Target, a TraR/DksA family transcriptional regulator from Pseudomonadota: MAEDPSETELAERYRPRLEAEREEIAESSAASGESRRPVELDQQSVGRLSRQDALQNQAMAQAQEARRSGRLRAIAAAVERIEEGEFGFCEDCGDFIGWRRLDLDPCAVRCTDCAR
Starting binder, a 66-residue minibinder: PPPTEEERAHDARMSPADAELYDRLLEAFRETIAEARASGMSADAVGNLRDALQAILLEILIRLQQ

In silico complex, binder last:
């Protein structure tokens, strides 16, 4: 029966991945900020169909921002769990979440049994 | 460093064949994300692709561990 990993082993393996993803999202948010700015349009280019396209683009950009924000919160929570010595263990049953699950997503908080 | 064989055995509810298949799929996922970045795909598009692939692989992992 395999031993559970140590707090240090988990932090060394996953903290760099979490920080890299956080940085990637920060770069994406900066780029999307430019896209979320109101478009300065010639007055004659704003018709009903053109306005619908602009509103759809704004909605899509806002949805992407919400997705990024949610992921940033999950990453921050995972880093906090590392700092508290709780990372990698299921919040429902307390068992080790598993290498394969954490390798897929270091932000996982439940093992596959509890996530069913 | 990648997990040792003993660390991978911690999830020993899968047959060796299923574990090998899953591990190959995970590697292919990582390669797909790396290639998407290298090809100049936007960070938002890479993020969407990563989220979709993670959801698929999680479902596969859950089923293989039953």
């Amino acid at each position: 029966m395999a031993e559970d990993p140590s707090e240090t082993e988990l932090a060394e393996r996953y903290r760099p991945r979490l920080e890299a993803e956080r940085e990637e999202i920060a770069e994406s948010s900066a780029a999307s900020g430019e896209s979320r700015r109101p478009v300065e349009l010639d007055q004659q280019s704003v018709g009903r169909l053109s306005r619908q396209d602009a509103l759809q683009n704004q909605a899509m950009a806002q949805a992407q921002e919400a997705r990024r924000s949610g992921r940033l919160r999950a990453i921050a929570a995972a880093v906090e769990r590392i700092e508290e010595g709780e990372f990698g263990f299921c919040e429902d049953c307390g068992d080790f979440i598993g290498w394969r699950r954490l390798d897929l997503d270091p932000c996982a908080v439940r093992c596959t049994d509890c996530a069913r | 460093p990648p997990p040792t064989e003993e660390e991978r055995a911690h999830d020993a509810r899968m047959s060796p064949a299923d574990a090998e298949l899953y591990d190959r799929l995970l590697e292919a996922f990582r390669e797909t994300i790396a290639e998407a970045r290298a090809s100049g795909m936007s960070a938002d598009a890479v993020g969407n692709l990563r989220d979709a692939l993670q959801a698929i692989l999680l479902e596969i992992l859950i089923r293989l561990q039953q």

The starting binder was modelled as three helices against one face of the target. Helix 1 lay near the target's Trp99 and Arg100, with His10 reaching Ala2, Asp4 and Phe96. Helix 2 crossed Arg100 and Leu104. Helix 3 ran from Glu24, Gln64 and Arg68 at one end, past Leu104, to Arg101 and Thr112 at the other. The site was therefore mixed: many arginines, several acids, and a few greasy patches. Structures and outcomes alike were computed, not measured; they are plausible expectations that no experiment has checked. Each variant below was compared with the baseline, meaning the best design up to that point.

The first variant put tryptophan in place of Asp11, on helix 1. Think of this mutation as a steep predicted downgrade to binding; the baseline stayed as it was. Asp11 had only brushed against the target's Gly98, Trp99 and Arg100. With tryptophan there, the model settled on no trustworthy placement, so there were no new contacts to read. The large aromatic ring may simply have been too bulky for this spot.

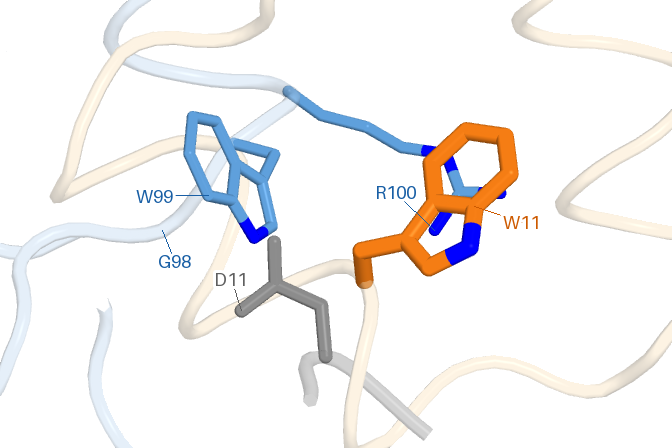
Tryptophan in place of Asp11 near the target's Gly98, Trp99 and Arg100, with the old side chain gray, the new one orange and the target's residues blue. Only one of the repeated predictions is pictured each time, with dashes for its possible hydrogen bonds; the discussion ignores those that don't recur across predictions.

The next variant paired glutamate in place of Asp11 with aspartate in place of Met14, in the loop after helix 1. With both mutations, the binder was predicted to form its complex less readily, and the baseline was kept. Glu11 packed on Gly98 and Trp99 and hydrogen-bonded to the backbone of Trp99 and Arg100. Met14, however, had packed on Arg100, and Asp14 held nothing steadily. Arg13 also lost its salt bridge with Asp113. The lost contacts may have outweighed the new ones, but the two mutations were not separated.

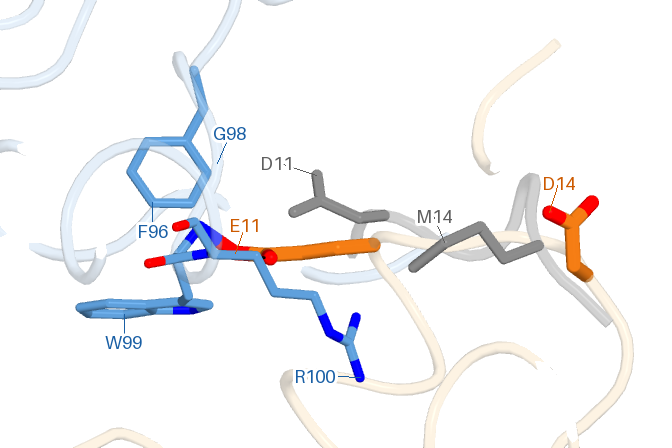
Glutamate in place of Asp11 and aspartate in place of Met14, with the target's Phe96, Gly98, Trp99 and Arg100.

Methionine in place of Arg8, on helix 1, was then combined with lysine in place of Val46, on helix 3. Swap in this pair and the binder ended up weaker, by prediction, so the baseline did not change. Arg8 had made a hydrogen bond to Arg100 through its own backbone; Met8 packed on Trp99 and Arg100 instead. Lys46 gained a salt bridge with the target's Glu24, but Arg37 lost its own to the same residue. That looks like an exchange of one charge pair for another, and the contacts do not clearly explain the loss.

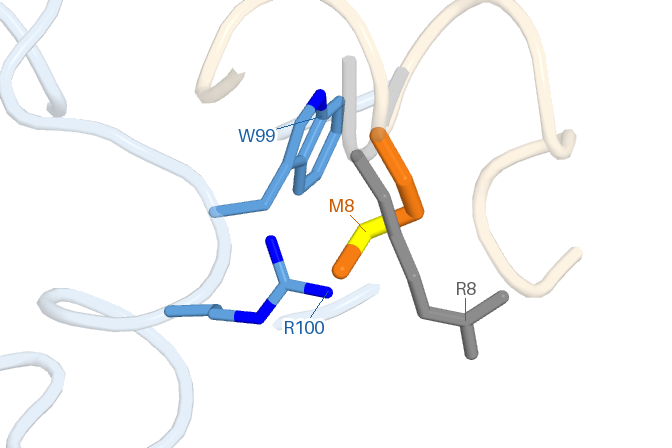
Methionine in place of Arg8, beside the target's Trp99 and Arg100.

Another variant carried isoleucine in place of Leu58 and phenylalanine in place of Leu61, both on helix 3. Binding-wise, it was predicted to be impaired, and the baseline stood. Ile58 packed on Leu104 where Leu58 had packed on Arg101. Phe61 kept Arg100 and Arg101 but lost Thr112. The change in side-chain shape may have fitted this stretch less well, though the variant cannot say which mutation mattered.

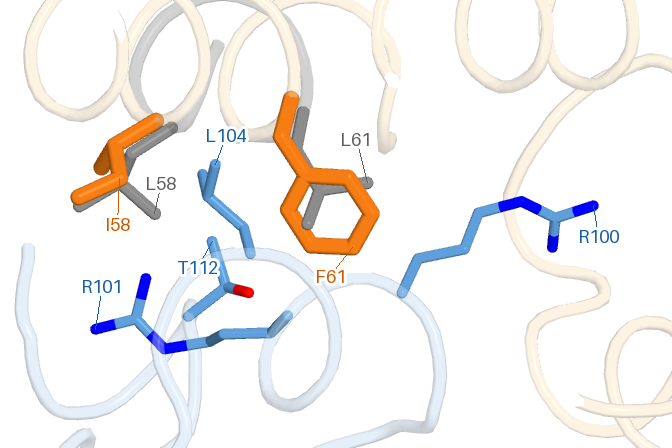
Phenylalanine in place of Leu61 and isoleucine in place of Leu58, with the target's Arg100, Arg101, Leu104 and Thr112.

Valine in place of Arg50, on helix 3, came together with glutamate in place of Gln66, at the binder's C-terminal end. Predicted binding after these mutations was about the same, and the baseline was retained. Arg50 gave up a salt bridge with Glu24, and Val50 found no steady partner. Gln66 had packed on Arg116; Glu66 did not hold it, despite the opposite charge. Ile62 picked up packing on Arg116, which may have covered part of the loss.

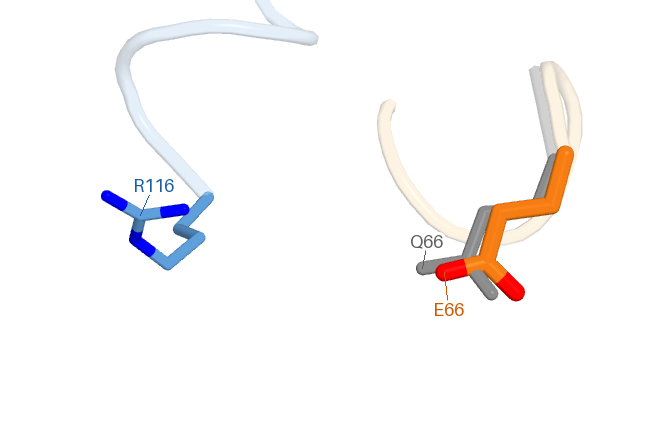
Glutamate in place of Gln66, near the target's Arg116.

Next, valine replaced Arg13, near the end of helix 1. Predicted binding of the binder after this mutation was roughly on par with that of the baseline, which was left in place. Arg13 had paired with Asp113 while sitting close to the like-charged Arg116. Val13 touched nothing steadily. Losing an attraction and a repulsion together may have roughly balanced out.

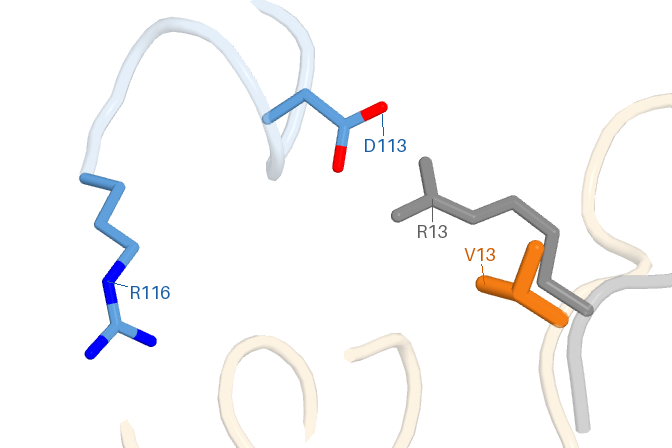
Valine in place of Arg13, with the target's Asp113 and Arg116.

The following variant placed arginine in place of His10, on helix 1. Think of it as a predicted upgrade to binding; it became the new baseline. His10 had packed on Ala2 and Phe96 and hydrogen-bonded to Asp4. Arg10 packed on Glu3 and hydrogen-bonded to its backbone, while the neighboring Asp11 gained contacts with Trp99 and Arg100. A positive charge probably suited this acidic stretch of the target, and here a single mutation accounted for the gain.

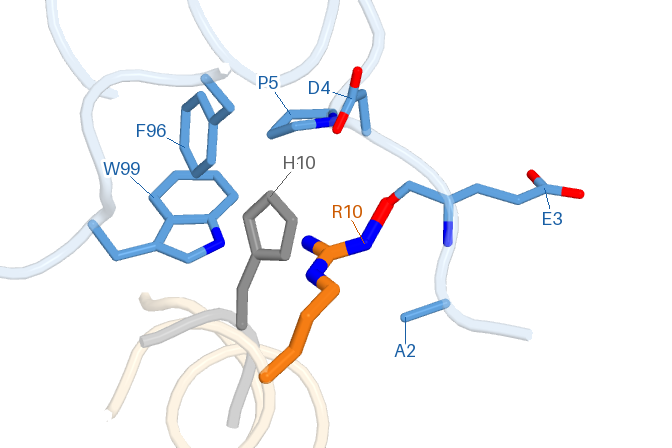
Arginine in place of His10, with the target's Ala2, Glu3, Asp4, Pro5, Phe96 and Trp99.

On that baseline, valine replaced Pro1 and tyrosine replaced Arg50. Carrying both mutations, the binder was expected to form its complex less readily, so neither was carried forward. Pro1 had made a backbone hydrogen bond to the target's Arg13, which Val1 lost. Arg50 had been only loosely near Glu21 and Glu24; Tyr50 turned up just as loosely near Leu104. Packing of Gln66 on Arg116 also disappeared. The net loss of contacts fits the result, without showing which mutation caused it.

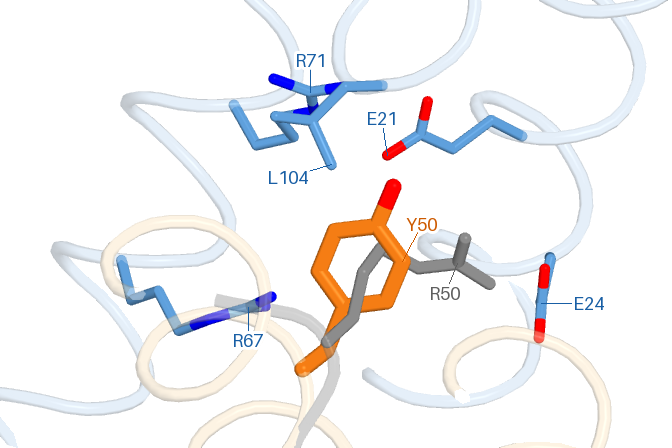
Tyrosine in place of Arg50, with the target's Glu21, Glu24, Arg67, Arg71 and Leu104.

Phenylalanine was then tried in place of Leu26, on helix 2. Swap it in and the binder ended up binding about as well as the baseline, by prediction, and the baseline was unchanged. Both side chains packed on Asp103 and Leu104, and Met14 regained packing on Arg100. One greasy side chain seems to have stood in for another here.

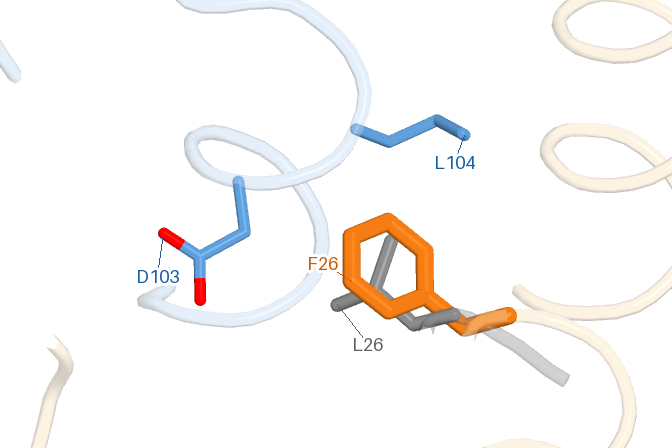
Phenylalanine in place of Leu26, against the target's Asp103 and Leu104.

The same position next received glutamate in place of Leu26, along with leucine in place of Asp51 on helix 3. Binding-wise, this variant was predicted to be badly impaired, and the baseline held. Glu26 lost the packing on Leu104 and was left loosely near Asp103, an acid beside an acid. Leu51 packed on Arg67 but could not keep the salt bridge Asp51 had made there. Both changes removed well-matched chemistry, and their shares cannot be divided.

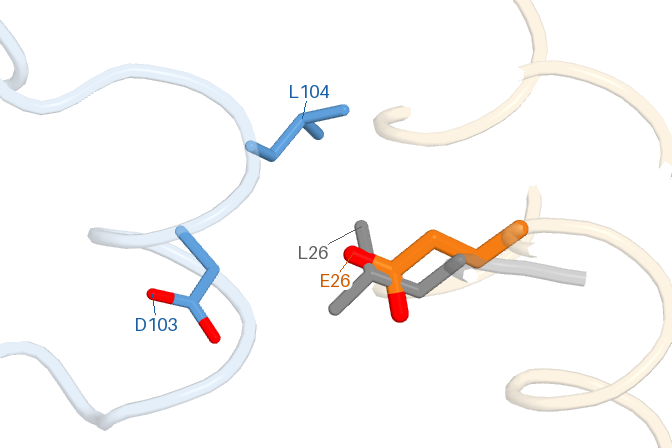
Glutamate in place of Leu26, near the target's Asp103 and Leu104.

Leucine in place of Gly47 was paired with isoleucine in place of Leu58, both on helix 3. Predicted binding after the two mutations was weaker, and the baseline stayed. Leu47 packed on Arg67, Arg68 and Arg71, where Gly47 had barely met Arg67. Ile58 kept Arg101 and added Leu104. Glu7 lost Trp99 and Gln66 lost Arg116, but on balance the contacts do not explain the result.

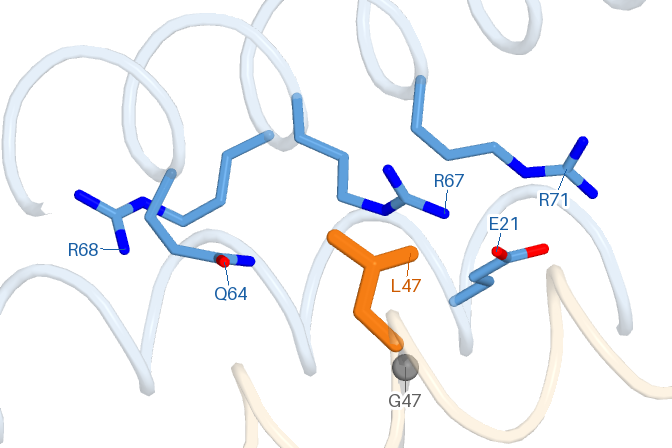
Leucine in place of Gly47, with the target's Glu21, Gln64, Arg67, Arg68 and Arg71.

A further variant set arginine in place of Glu6, on helix 1, and tyrosine in place of Ile62, on helix 3. Predicted binding of the binder after these mutations was better than that of the baseline, and both were carried forward. Glu6 had touched nothing steadily. Arg6 formed salt bridges with Asp95 and Asp113 and packed on Cys93 and Asp95. Tyr62 kept Thr112 but exchanged Arg116 for Ala115. Opposite charges probably helped at position 6, but the whole pose shifted, so the credit remains shared.

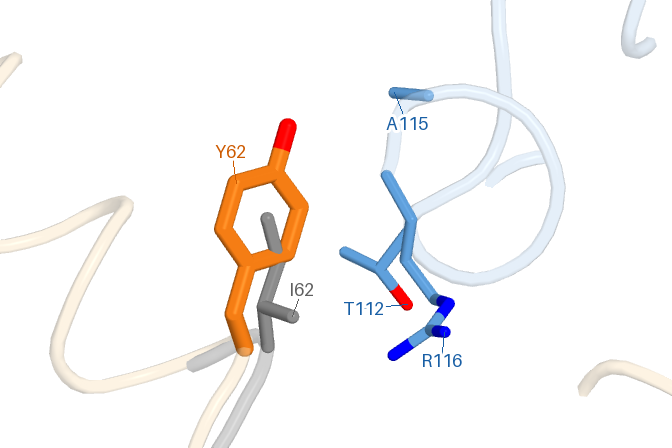
Tyrosine in place of Ile62, with the target's Thr112, Ala115 and Arg116.

Arginine then replaced Pro2, in the N-terminal loop, while isoleucine replaced Tyr62. Think of this pair as another predicted upgrade to binding, and as the new baseline. Pro2 had scarcely met Asp95. Arg2 formed a salt bridge with Glu86, hydrogen-bonded to the backbone of Gly85 and packed on Phe89. Ile62 returned to Thr112 and Arg116. The new charge pair is a likely contributor, though the two mutations were never tested apart.

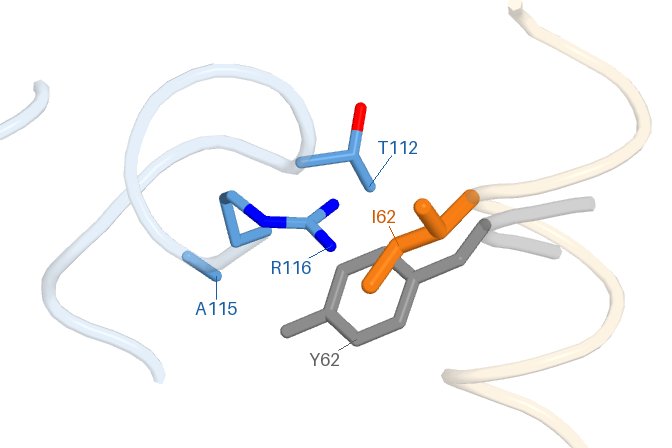
Isoleucine in place of Tyr62, with the target's Thr112, Ala115 and Arg116.

Serine was next placed at Leu61, on helix 3. With this mutation, the binder was predicted to form its complex less readily, and the baseline remained. Leu61 had packed on Arg100, Arg101 and Thr112; Ser61 barely reached Thr112. Arg2 also lost its contacts with Gly85, Glu86 and Phe89. A small polar side chain probably left too little surface to pack.

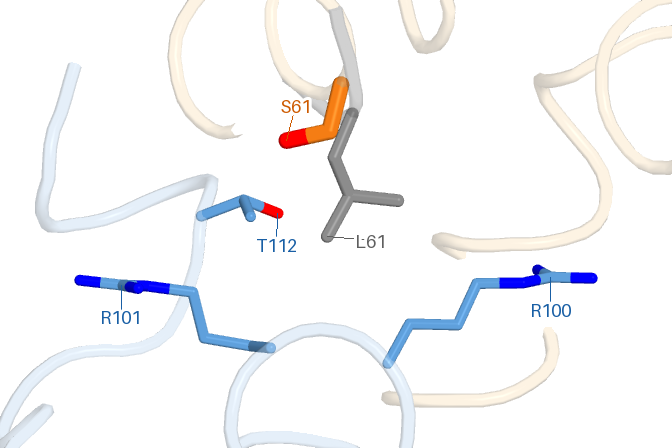
Serine in place of Leu61, with the target's Arg100, Arg101 and Thr112.

Isoleucine was tried in place of the same Leu61. Swap it in and the binder ended up much weaker, by prediction, leaving the baseline untouched. Ile61 packed only on Arg100, and Arg2 again lost Gly85, Glu86 and Phe89. The narrower packing fits a loss, but the contacts do not explain why isoleucine fared worse than serine.

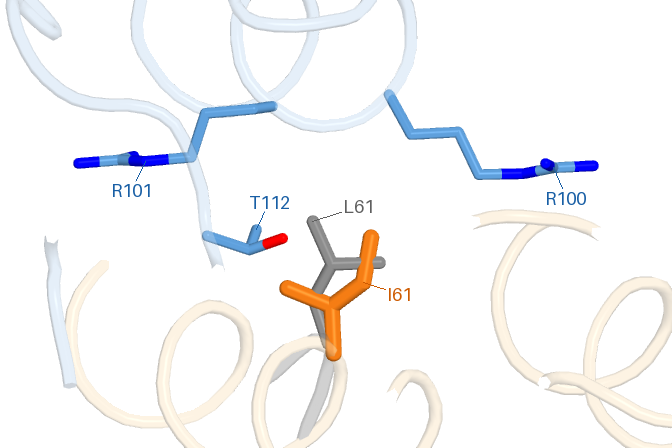
Isoleucine in place of Leu61, with the target's Arg100, Arg101 and Thr112.

On helix 2, serine took the place of Asp23. Binding-wise, the variant was predicted to be essentially unchanged, and the baseline was kept. Asp23 had formed a salt bridge with Arg100, which Ser23 barely touched. Tyr22 gained a hydrogen bond to the backbone of Arg100, and Arg30 one to the backbone of Asp103. These may have made up for the missing charge pair.

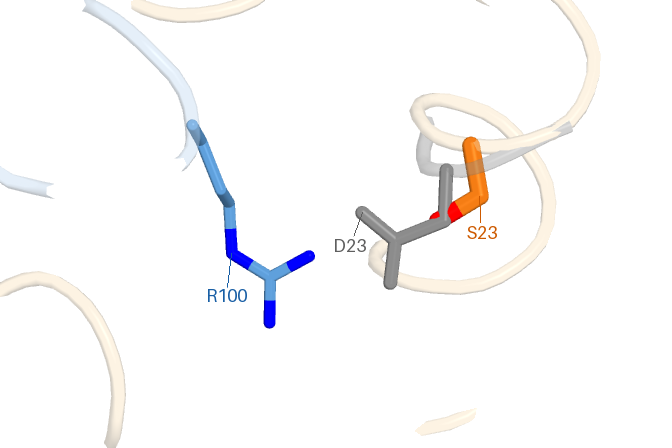
Serine in place of Asp23, beside the target's Arg100.

The last variant joined arginine in place of Glu5 with glutamine in place of Arg6, both on helix 1. Predicted binding after these mutations was weaker, and neither was adopted. Glu5 and Arg6 had each made a backbone hydrogen bond to Asp95, and both were lost. Arg5 only skimmed Asp4, and Gln6 held nothing steadily. Arg10 gained a salt bridge with Asp95, but Arg2 lost its contacts with Gly85, Glu86 and Phe89. Removing the positive charge at position 6 may have hurt, though the two mutations came together.

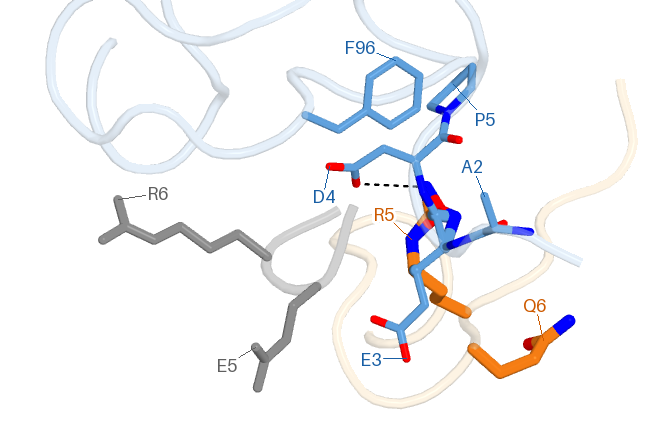
Arginine in place of Glu5 and glutamine in place of Arg6, with the target's Ala2, Glu3, Asp4, Pro5 and Phe96.

The overall best was the baseline carrying arginine at positions 2, 6 and 10: PRPTERERARDARMSPADAELYDRLLEAFRETIAEARASGMSADAVGNLRDALQAILLEILIRLQQ
It was predicted to bind far better than the starting binder, through a confidently modelled interface.

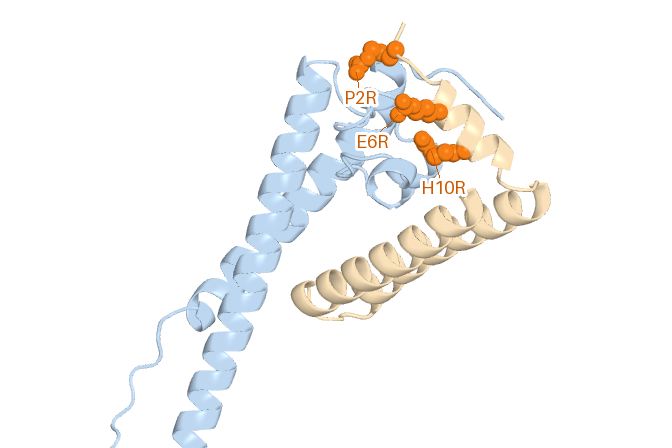
The whole complex, with the target pale blue, the binder pale orange and the side chains that differ from the starting binder shown as orange spheres.

For this target, the predictions favor a positively charged helix 1 and N-terminal loop facing the acids at Glu3, Glu86, Asp95 and Asp113. Arginine at position 10 has the clearest support, having improved the binder alone; arginines at 2 and 6 arrived with changes at position 62, so their support is less certain. On helix 3, Leu61 appears to carry much of the interface: serine and isoleucine each weakened binding alone, and phenylalanine did so alongside a second mutation. Position 26 wants a greasy side chain against Leu104, with leucine and phenylalanine about equal; glutamate there is best avoided, although its large loss was shared with a change at Asp51. Leu58 is safer kept, since isoleucine appeared only in weakened pairs. Tryptophan at position 11 is the clearest thing to avoid. Not every salt bridge seems essential: Arg13 and Asp23 could each be replaced with little predicted change, which leaves them as places to explore.